Researcher: The target is Peptidase M15. What kind of surface are we looking at for the binder to cover?

Modeller: One assembled from helices, strands and loops, where arginines and small polar residues lie alongside aromatic and aliphatic side chains. All structures and binding outcomes here are computed predictions, not measurements.

Researcher: The target sequence is: MRLTPHFSVEEFVASQTADRRDIDNSLTSNLLESARNTCNGLEQVRSLLGNLPILISSGYRSLELNRAVGGSKSSQHMLAQAVDFTCPGFGSVAHAIEKIMQSDIQYDQLIREFATIPGRGWVHISFTLLPPRKQVLIIDATGVRAYA

The starting design, a 66-residue minibinder, is: DEDDDKPRETVDLAGLEVEMTKSDAESFEALVNGEMPKPDKPEAIARIAKYLDHEEFRVFMKLIAQ

The two are predicted to dock like this:
């Protein structure tokens, strides 16, 4: 099922961890509005980054999945409000973050996660149905800090 | 690949089971226990990362953070 033109429910909920652990990570109907809002935000990101493929590595996380992966008790992934992604056709995670920061996109959180690890790293972005914080952070091996 | 002929061991990644070669499992344990020398960390992390999906990698990085 498509949530927005370029993003499906299937890719938004896909998790190898959930599959390997036999965890149900199905999106519940009460979260469809949040999921569509998040994917609409991601459509704006896709357009900003040149209409190149956005590769979602983690979207929605059920409570059980979030616990299994050591996610925060307040994780926006559990609210269908957050996505971890890369856009290899555009460039590095660092370049994508900088482009998004300079845009009018109304993200709630924007996080550069583990971007100094070759071949890994990703953008974490979130969108709310409420006024956004526009908070920008870095998470790496030393911890969490503001994006200067 | 010649590493496919080596015996594999299961390591525990915060309740997630991951299979690795014995050599990589030793590197994994050294990283998790804070015993890996700094110059060796980047290559060791890259080797271990090849075994891990997105969520497993995120958990791994949290475990080896200070």
């Amino acid at each position: 099922m498509r949530l927005t033109p370029h993003f499906s429910v299937e890719e938004f909920v896909a998790s190898q961890t959930a599959d390997r652990r036999d965890i149900d990570n199905s999106l519940t109907s009460n979260l469809l509005e949040s999921a569509r809002n998040t994917c609409n935000g991601l459509e704006q990101v896709r357009s900003l980054l040149g209409n190149l493929p956005i590769l979602i590595s983690s979207g929605y996380r059920s409570l059980e999945l979030n616990r299994a992966v050591g996610g925060s008790k307040s994780s926006q992934h559990m609210l269908a409000q957050a996505v971890d992604f890369t856009c290899p056709g555009f460039g590095s995670v660092a370049h994508a973050i900088e482009k998004i920061m300079q845009s009018d996109i109304q993200y709630d959180q924007l996080i550069r996660e583990f971007a100094t690890i070759p071949g890994r790293g990703w953008v974490h972005i979130s969108f709310t149905l409420l006024p956004p914080r526009k908070q920008v952070l870095i998470i790496d091996a030393t911890g969490v800090r503001a994006y200067a | 690949d010649e590493d496919d002929d080596k015996p594999r061991e299961t390591v525990d990644l915060a309740g997630l089971e991951v299979e690795m070669t014995k050599s990589d499992a030793e590197s994994f344990e050294a990283l998790v226990n804070g015993e890996m020398p700094k110059p060796d960390k980047p290559e060791a992390i890259a080797r271990i990362a090849k075994y891990l999906d997105h969520e497993e990698f995120r958990v791994f990085m949290k475990l080896i953070a200070q």

Modeller: That design has no reliable placement on the target. It serves as the reference until a mutant outranks it, and each mutant is built on the current reference.

Researcher: What happens with L to P at position 16, in the binder's second strand, and F to N at position 57, in its third helix?

Modeller: The mutant ranks worse and is dropped. Neither design docks convincingly, so contacts cannot explain it. Proline generally disrupts strands and asparagine gives up an aromatic surface, but their effects cannot be separated here.

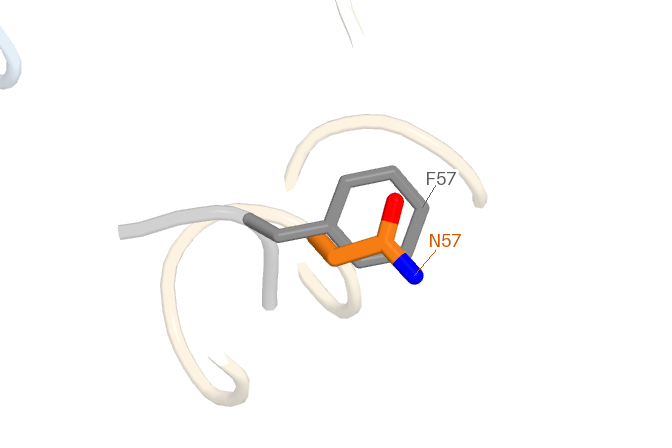
F to N at position 57, with the old binder overlaid on the new pose and no target residue near enough to draw; close-ups show old side chains in gray, new ones in orange and target residues in blue. Dashes in these pictures mark polar contacts in a single prediction; the text counts only contacts that most of the models share.

Researcher: And E to R at position 55, in the third helix?

Modeller: Predicted affinity decreases, so E55 stays. The edit reverses a charge, but with the pose uncertain before and after, I cannot tie the loss to a target residue.

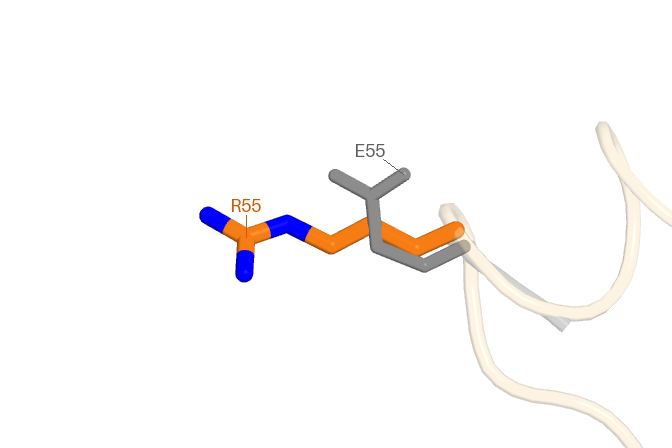
E to R at position 55, with the old binder overlaid on the new pose and no target residue within drawing range.

Researcher: Take G to S at position 15 and D to A at position 53, both in loops, plus F to E at position 57.

Modeller: That combination ranks worse and is set aside. The binder still has no settled position, and any of the edits could be responsible.

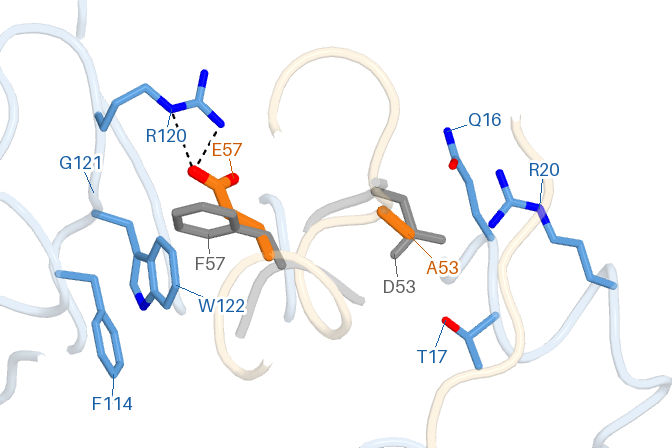
F to E at position 57 and D to A at position 53, with target residues including Q16, R20, F114, R120 and W122.

Researcher: What about L to M at position 16, E to F at position 55 and M to W at position 61, also in the third helix?

Modeller: Predicted affinity is lower, and the reference stands. The added aromatic bulk yields no dependable pose, so there are no contacts to interpret.

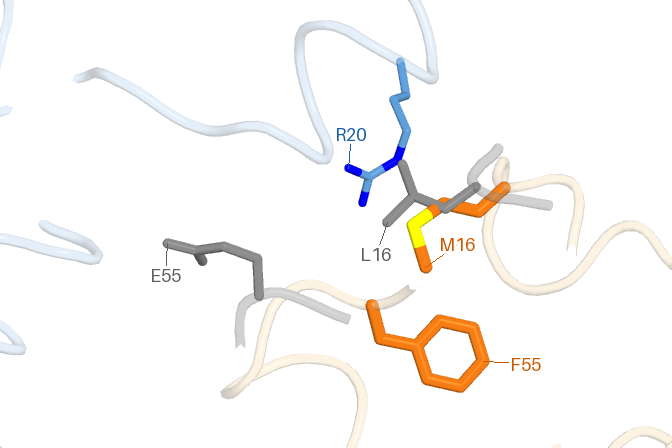
E to F at position 55 and L to M at position 16, with target R20 and the old binder overlaid on the new pose.

Researcher: How does R to Y at position 58, in the third helix, fare?

Modeller: It ranks about the same and is not kept. Trading a positive charge for an aromatic ring leaves the docking unresolved.

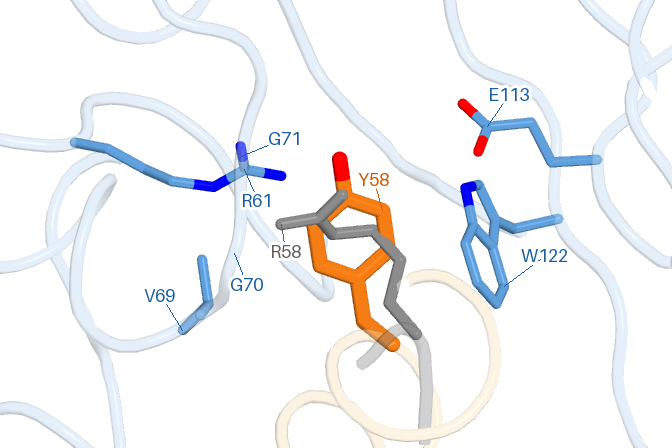
R to Y at position 58, with target residues including R61, V69, E113 and W122.

Researcher: Consider L to F at position 16 with L to I at position 52, in a loop.

Modeller: Predicted affinity is essentially unchanged, although a pose does emerge. Binder F16 rests against target T17 and R21, and the backbone of binder I52 hydrogen bonds to target R120. These contacts bring no clear advantage, so neither edit carries forward.

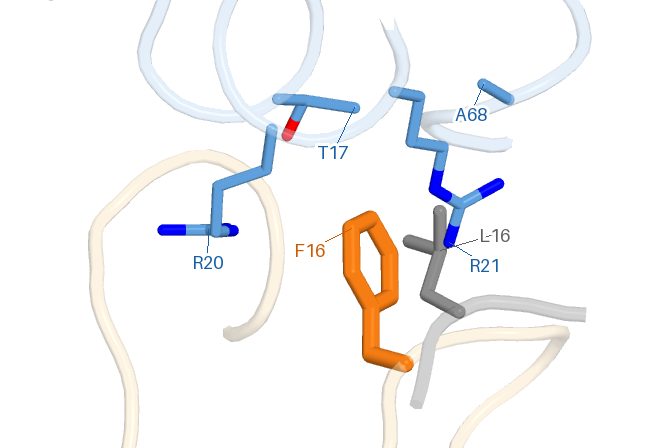
L to F at position 16, with target T17, R20, R21 and A68.

Researcher: What does V to A at position 18, in the second strand, do?

Modeller: It ranks worse, so V18 remains. Neither version has a trustworthy pose. Valine generally suits strands better than alanine, so the cost may lie within the binder's own fold.

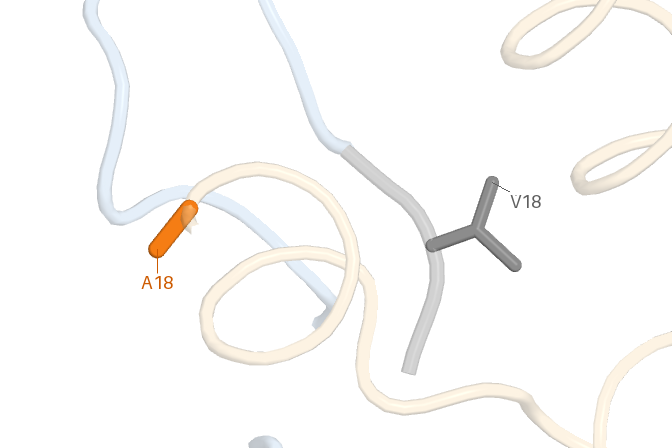
V to A at position 18, with the old binder overlaid on the new pose and no target residue close enough to show.

Researcher: And its neighbour, E to S at position 17?

Modeller: The ranking hardly moves, and the edit is left out. Binder S17 makes no lasting contact with the target, which fits a position with little part in the interface.

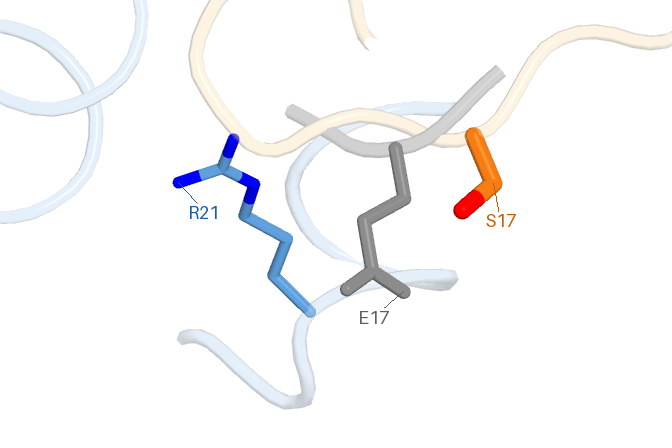
E to S at position 17, with target R21.

Researcher: What about A to M at position 65, near the end of the third helix?

Modeller: Predicted affinity increases greatly, and this mutant becomes the reference. Where the alanine design has no reliable pose, binder M65 lies against target F114, A141 and G143. Its long, flexible, nonpolar side chain probably reaches a patch that alanine cannot, helping to anchor the helix.

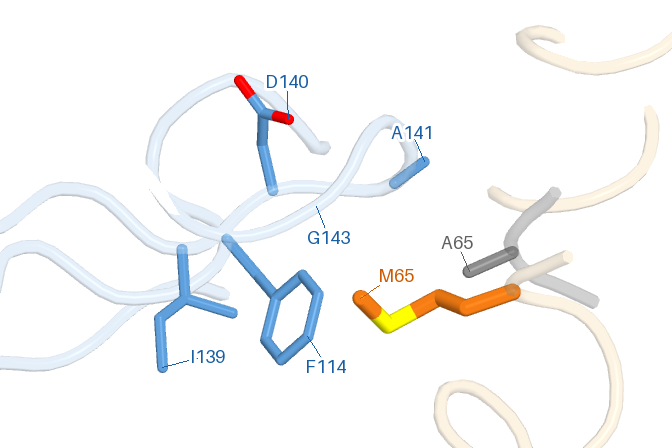
A to M at position 65, with target F114, I139, D140, A141 and G143.

Researcher: On that reference, what does L to D at position 16 give?

Modeller: It is predicted to destabilize the complex and is not retained. Binder L16 leans on target R21, whereas D16 finds no steady partner. Packing also disappears elsewhere: binder I45 with target I117, binder A49 with target R120, and binder F57 with target F114. That suggests the interface shifts as a whole in this mutant.

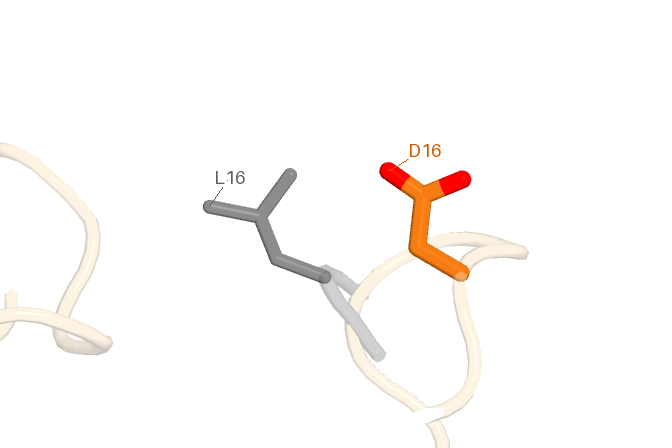
L to D at position 16, with the old binder overlaid on the new pose and no target residue near enough to draw.

Researcher: How about R to L at position 58?

Modeller: This ranks better and takes over as the reference. Binder R58 forms a salt bridge with target E113 but also sits near the positive charge of target R61. L58 instead packs against target W122. Relief from repulsion plus nonpolar contact plausibly outweighs the lost bridge. Tyrosine also removes the charge without a gain, though in a design lacking M65 and a settled pose.

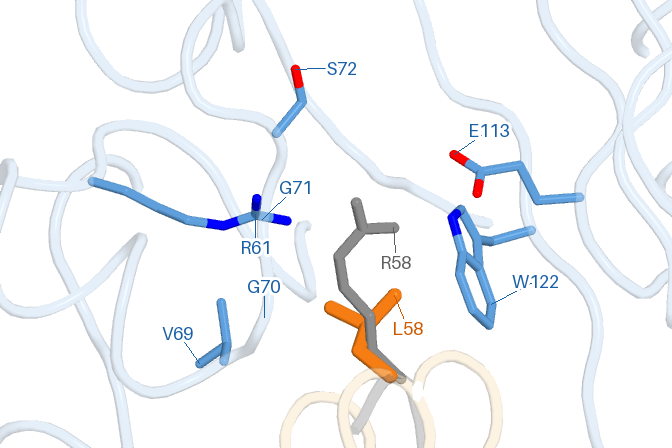
R to L at position 58, with target residues including R61, V69, E113 and W122.

Researcher: Take L to M at position 13, in the first strand, with F to Y at position 57.

Modeller: Predicted affinity falls, so both are discarded. Binder L13 grazes target R21, while M13 has no steady contact. Binder F57 nestles among target F114, I117, R120 and W122; Y57 adds a hydrogen bond to the F114 backbone but loses I117.

Elsewhere, binder L58 gains target V69 and F114, and binder A46 leaves target P118. A backbone hydrogen bond to target R120 passes from binder D53 to A49. The hydroxyl may nudge the binder into a poorer fit, but neither edit is isolated.

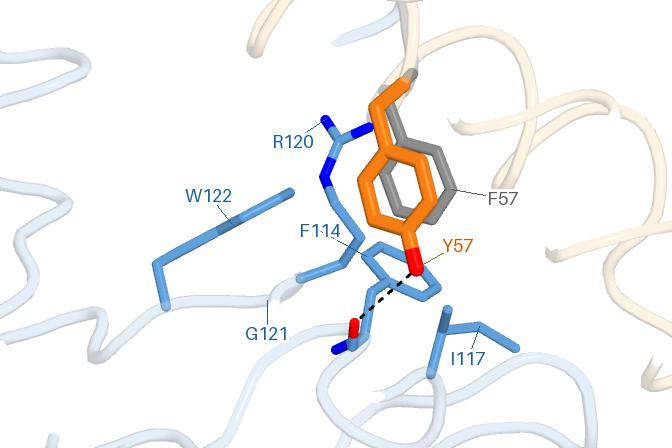
F to Y at position 57, with target F114, I117, R120, G121 and W122.

Researcher: What of E to D at position 55?

Modeller: The mutant ranks worse, and glutamate stays. Binder E55 hydrogen bonds to target S15 and T17 and to the backbone of target Q16 and T17, while packing against S15, T17 and V69. D55 keeps the bonds to S15 and T17 but loses the backbone bonds and the packing on S15. The charge is identical, so the shorter reach is the likely problem.

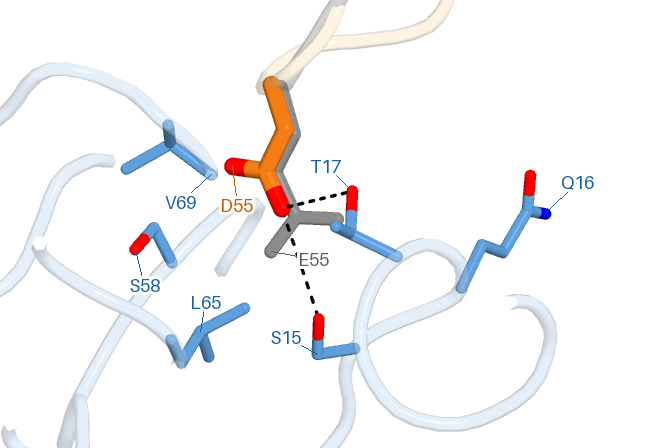
E to D at position 55, with target residues including S15, Q16, T17 and V69.

Researcher: And A to N at position 14, in a loop?

Modeller: Predicted affinity stays about level, so A14 remains. Both binder residues hydrogen bond to target R21 through their backbone, which probably explains why the side chain matters little.

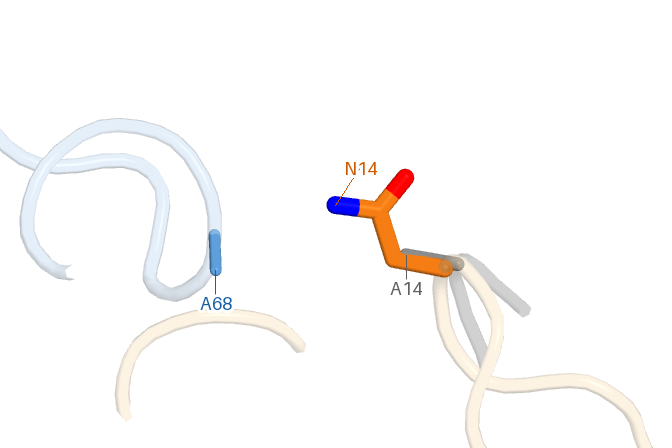
A to N at position 14, with target A68.

Researcher: What happens with A to E at position 49, in the second helix?

Modeller: It ranks far worse and is dropped. Binder A49 sits against target R120, and with glutamate the pose is no longer dependable. An acid beside an arginine sounds attractive, but there may be room only for a small side chain.

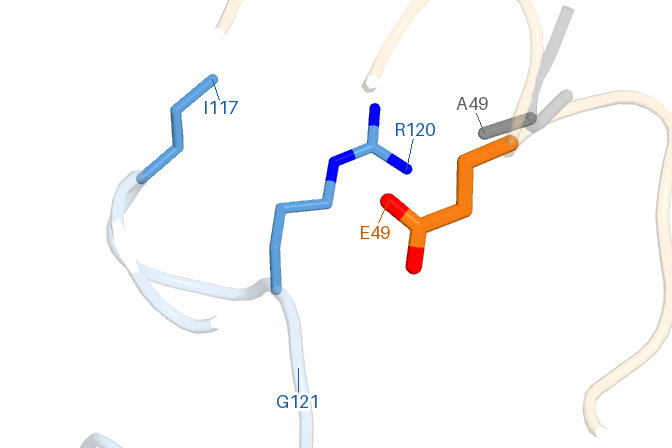
A to E at position 49, with target I117, R120 and G121.

Researcher: Consider L to D at position 16 together with K to R at position 41, in the second helix.

Modeller: The pair is predicted to stabilize the complex, giving a new reference. Binder L16 only brushes target R20 and R21, whereas D16 forms salt bridges with both. Binder D53 also gains packing against target Q16. Neither K41 nor R41 on the binder holds a target contact.

The same aspartate ranks worse in the earlier design, which has R58 and K41. Its value therefore seems to depend on context: L58, R41 or both may favor a pose that brings it to the arginines.

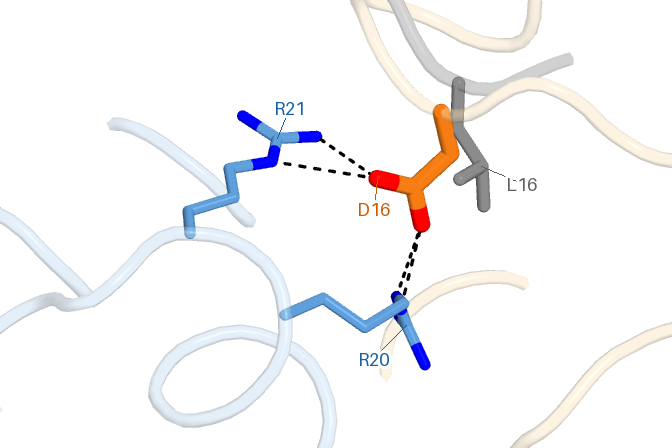
L to D at position 16, with target R20 and R21.

Researcher: What about D to Q at position 16, I to F at position 45, in the second helix, and E to T at position 55?

Modeller: Predicted affinity is much lower, and none is kept. The pose becomes uncertain after replacing the binder's D16 salt bridges, its I45 contact with target I117 and its E55 hydrogen bond network. Lost charge, added bulk and shortened reach could each contribute.

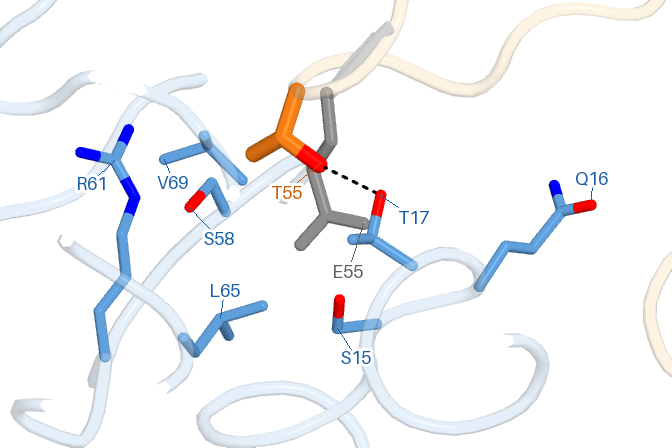
E to T at position 55, with target residues including S15, Q16, T17 and V69.

Researcher: And E to Q at position 56, V to M at position 59 and I to V at position 64, all in the third helix?

Modeller: Predicted affinity is higher, and all three carry forward. Binder Q56 packs against target R20 in place of the E56 salt bridge. Binder M59 keeps the valine's contact with target V69 and extends to T17. Binder position 64 has no steady contact either way, and binder M65 loses target G143. Methionine's reach may help, but no edit can be credited alone.

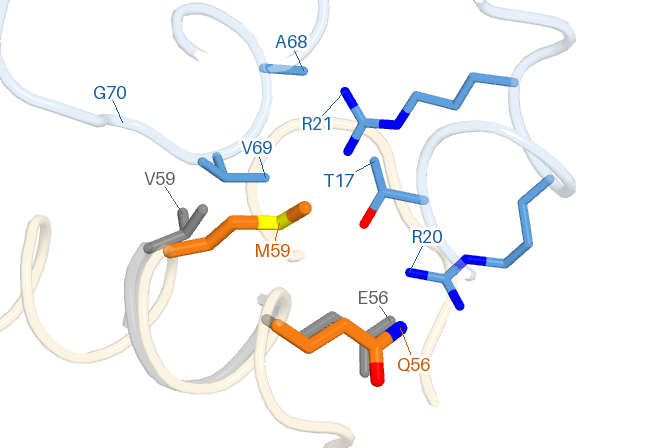
V to M at position 59 and E to Q at position 56, with target residues including T17, R20, R21 and V69.

Researcher: Which design is best overall?

Modeller: That last mutant, which ranks far better than the start and has a confidently predicted interface. It carries D16, R41, Q56, L58, M59, V64 and M65.

Its sequence is: DEDDDKPRETVDLAGDEVEMTKSDAESFEALVNGEMPKPDRPEAIARIAKYLDHEQFLMFMKLVMQ

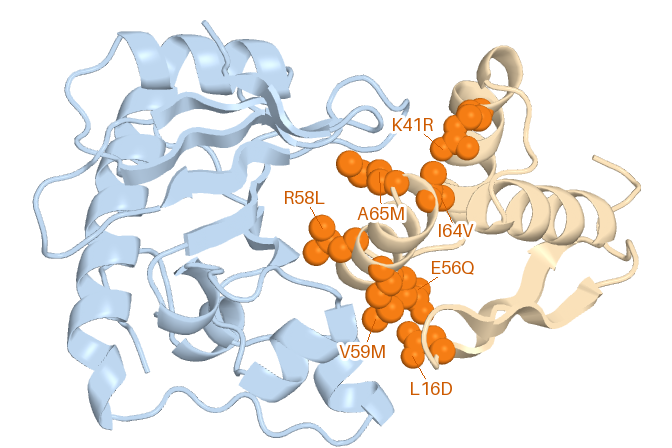
The whole final complex, with the target in pale blue, the binder in pale orange and side chains that differ from the start as orange spheres.

Researcher: So what does this target want from a binder?

Modeller: The predictions favor a helix with nonpolar side chains facing the target's F114 and W122. Binder M65 brings the clearest gain and joins M61 against target F114 and A141. Binder F57 contacts both aromatics, L58 meets W122, and M59 covers target T17 and V69.

The polar contacts appear to need precise geometry. Binder position 55 favors glutamate, long enough to reach the backbone of target Q16 and T17. Binder H54 hydrogen bonds to target S57 and D84, though no mutant tests it. Binder D53 pairs with target R20, and D16 with R20 and R21 when the rest of the design supports it. Along the target's I117, P118 and R120 loop, the binder lays I45, A46 and a compact A49, while its L52 backbone bonds to R120.

The predictions argue against arginine at binder position 58 near target R61, a shorter acid at position 55 and glutamate at position 49. Every mutant replacing binder F57 also ranks worse, though always alongside other edits. Opposite charges look useful only where the side chain both fits and reaches its partner.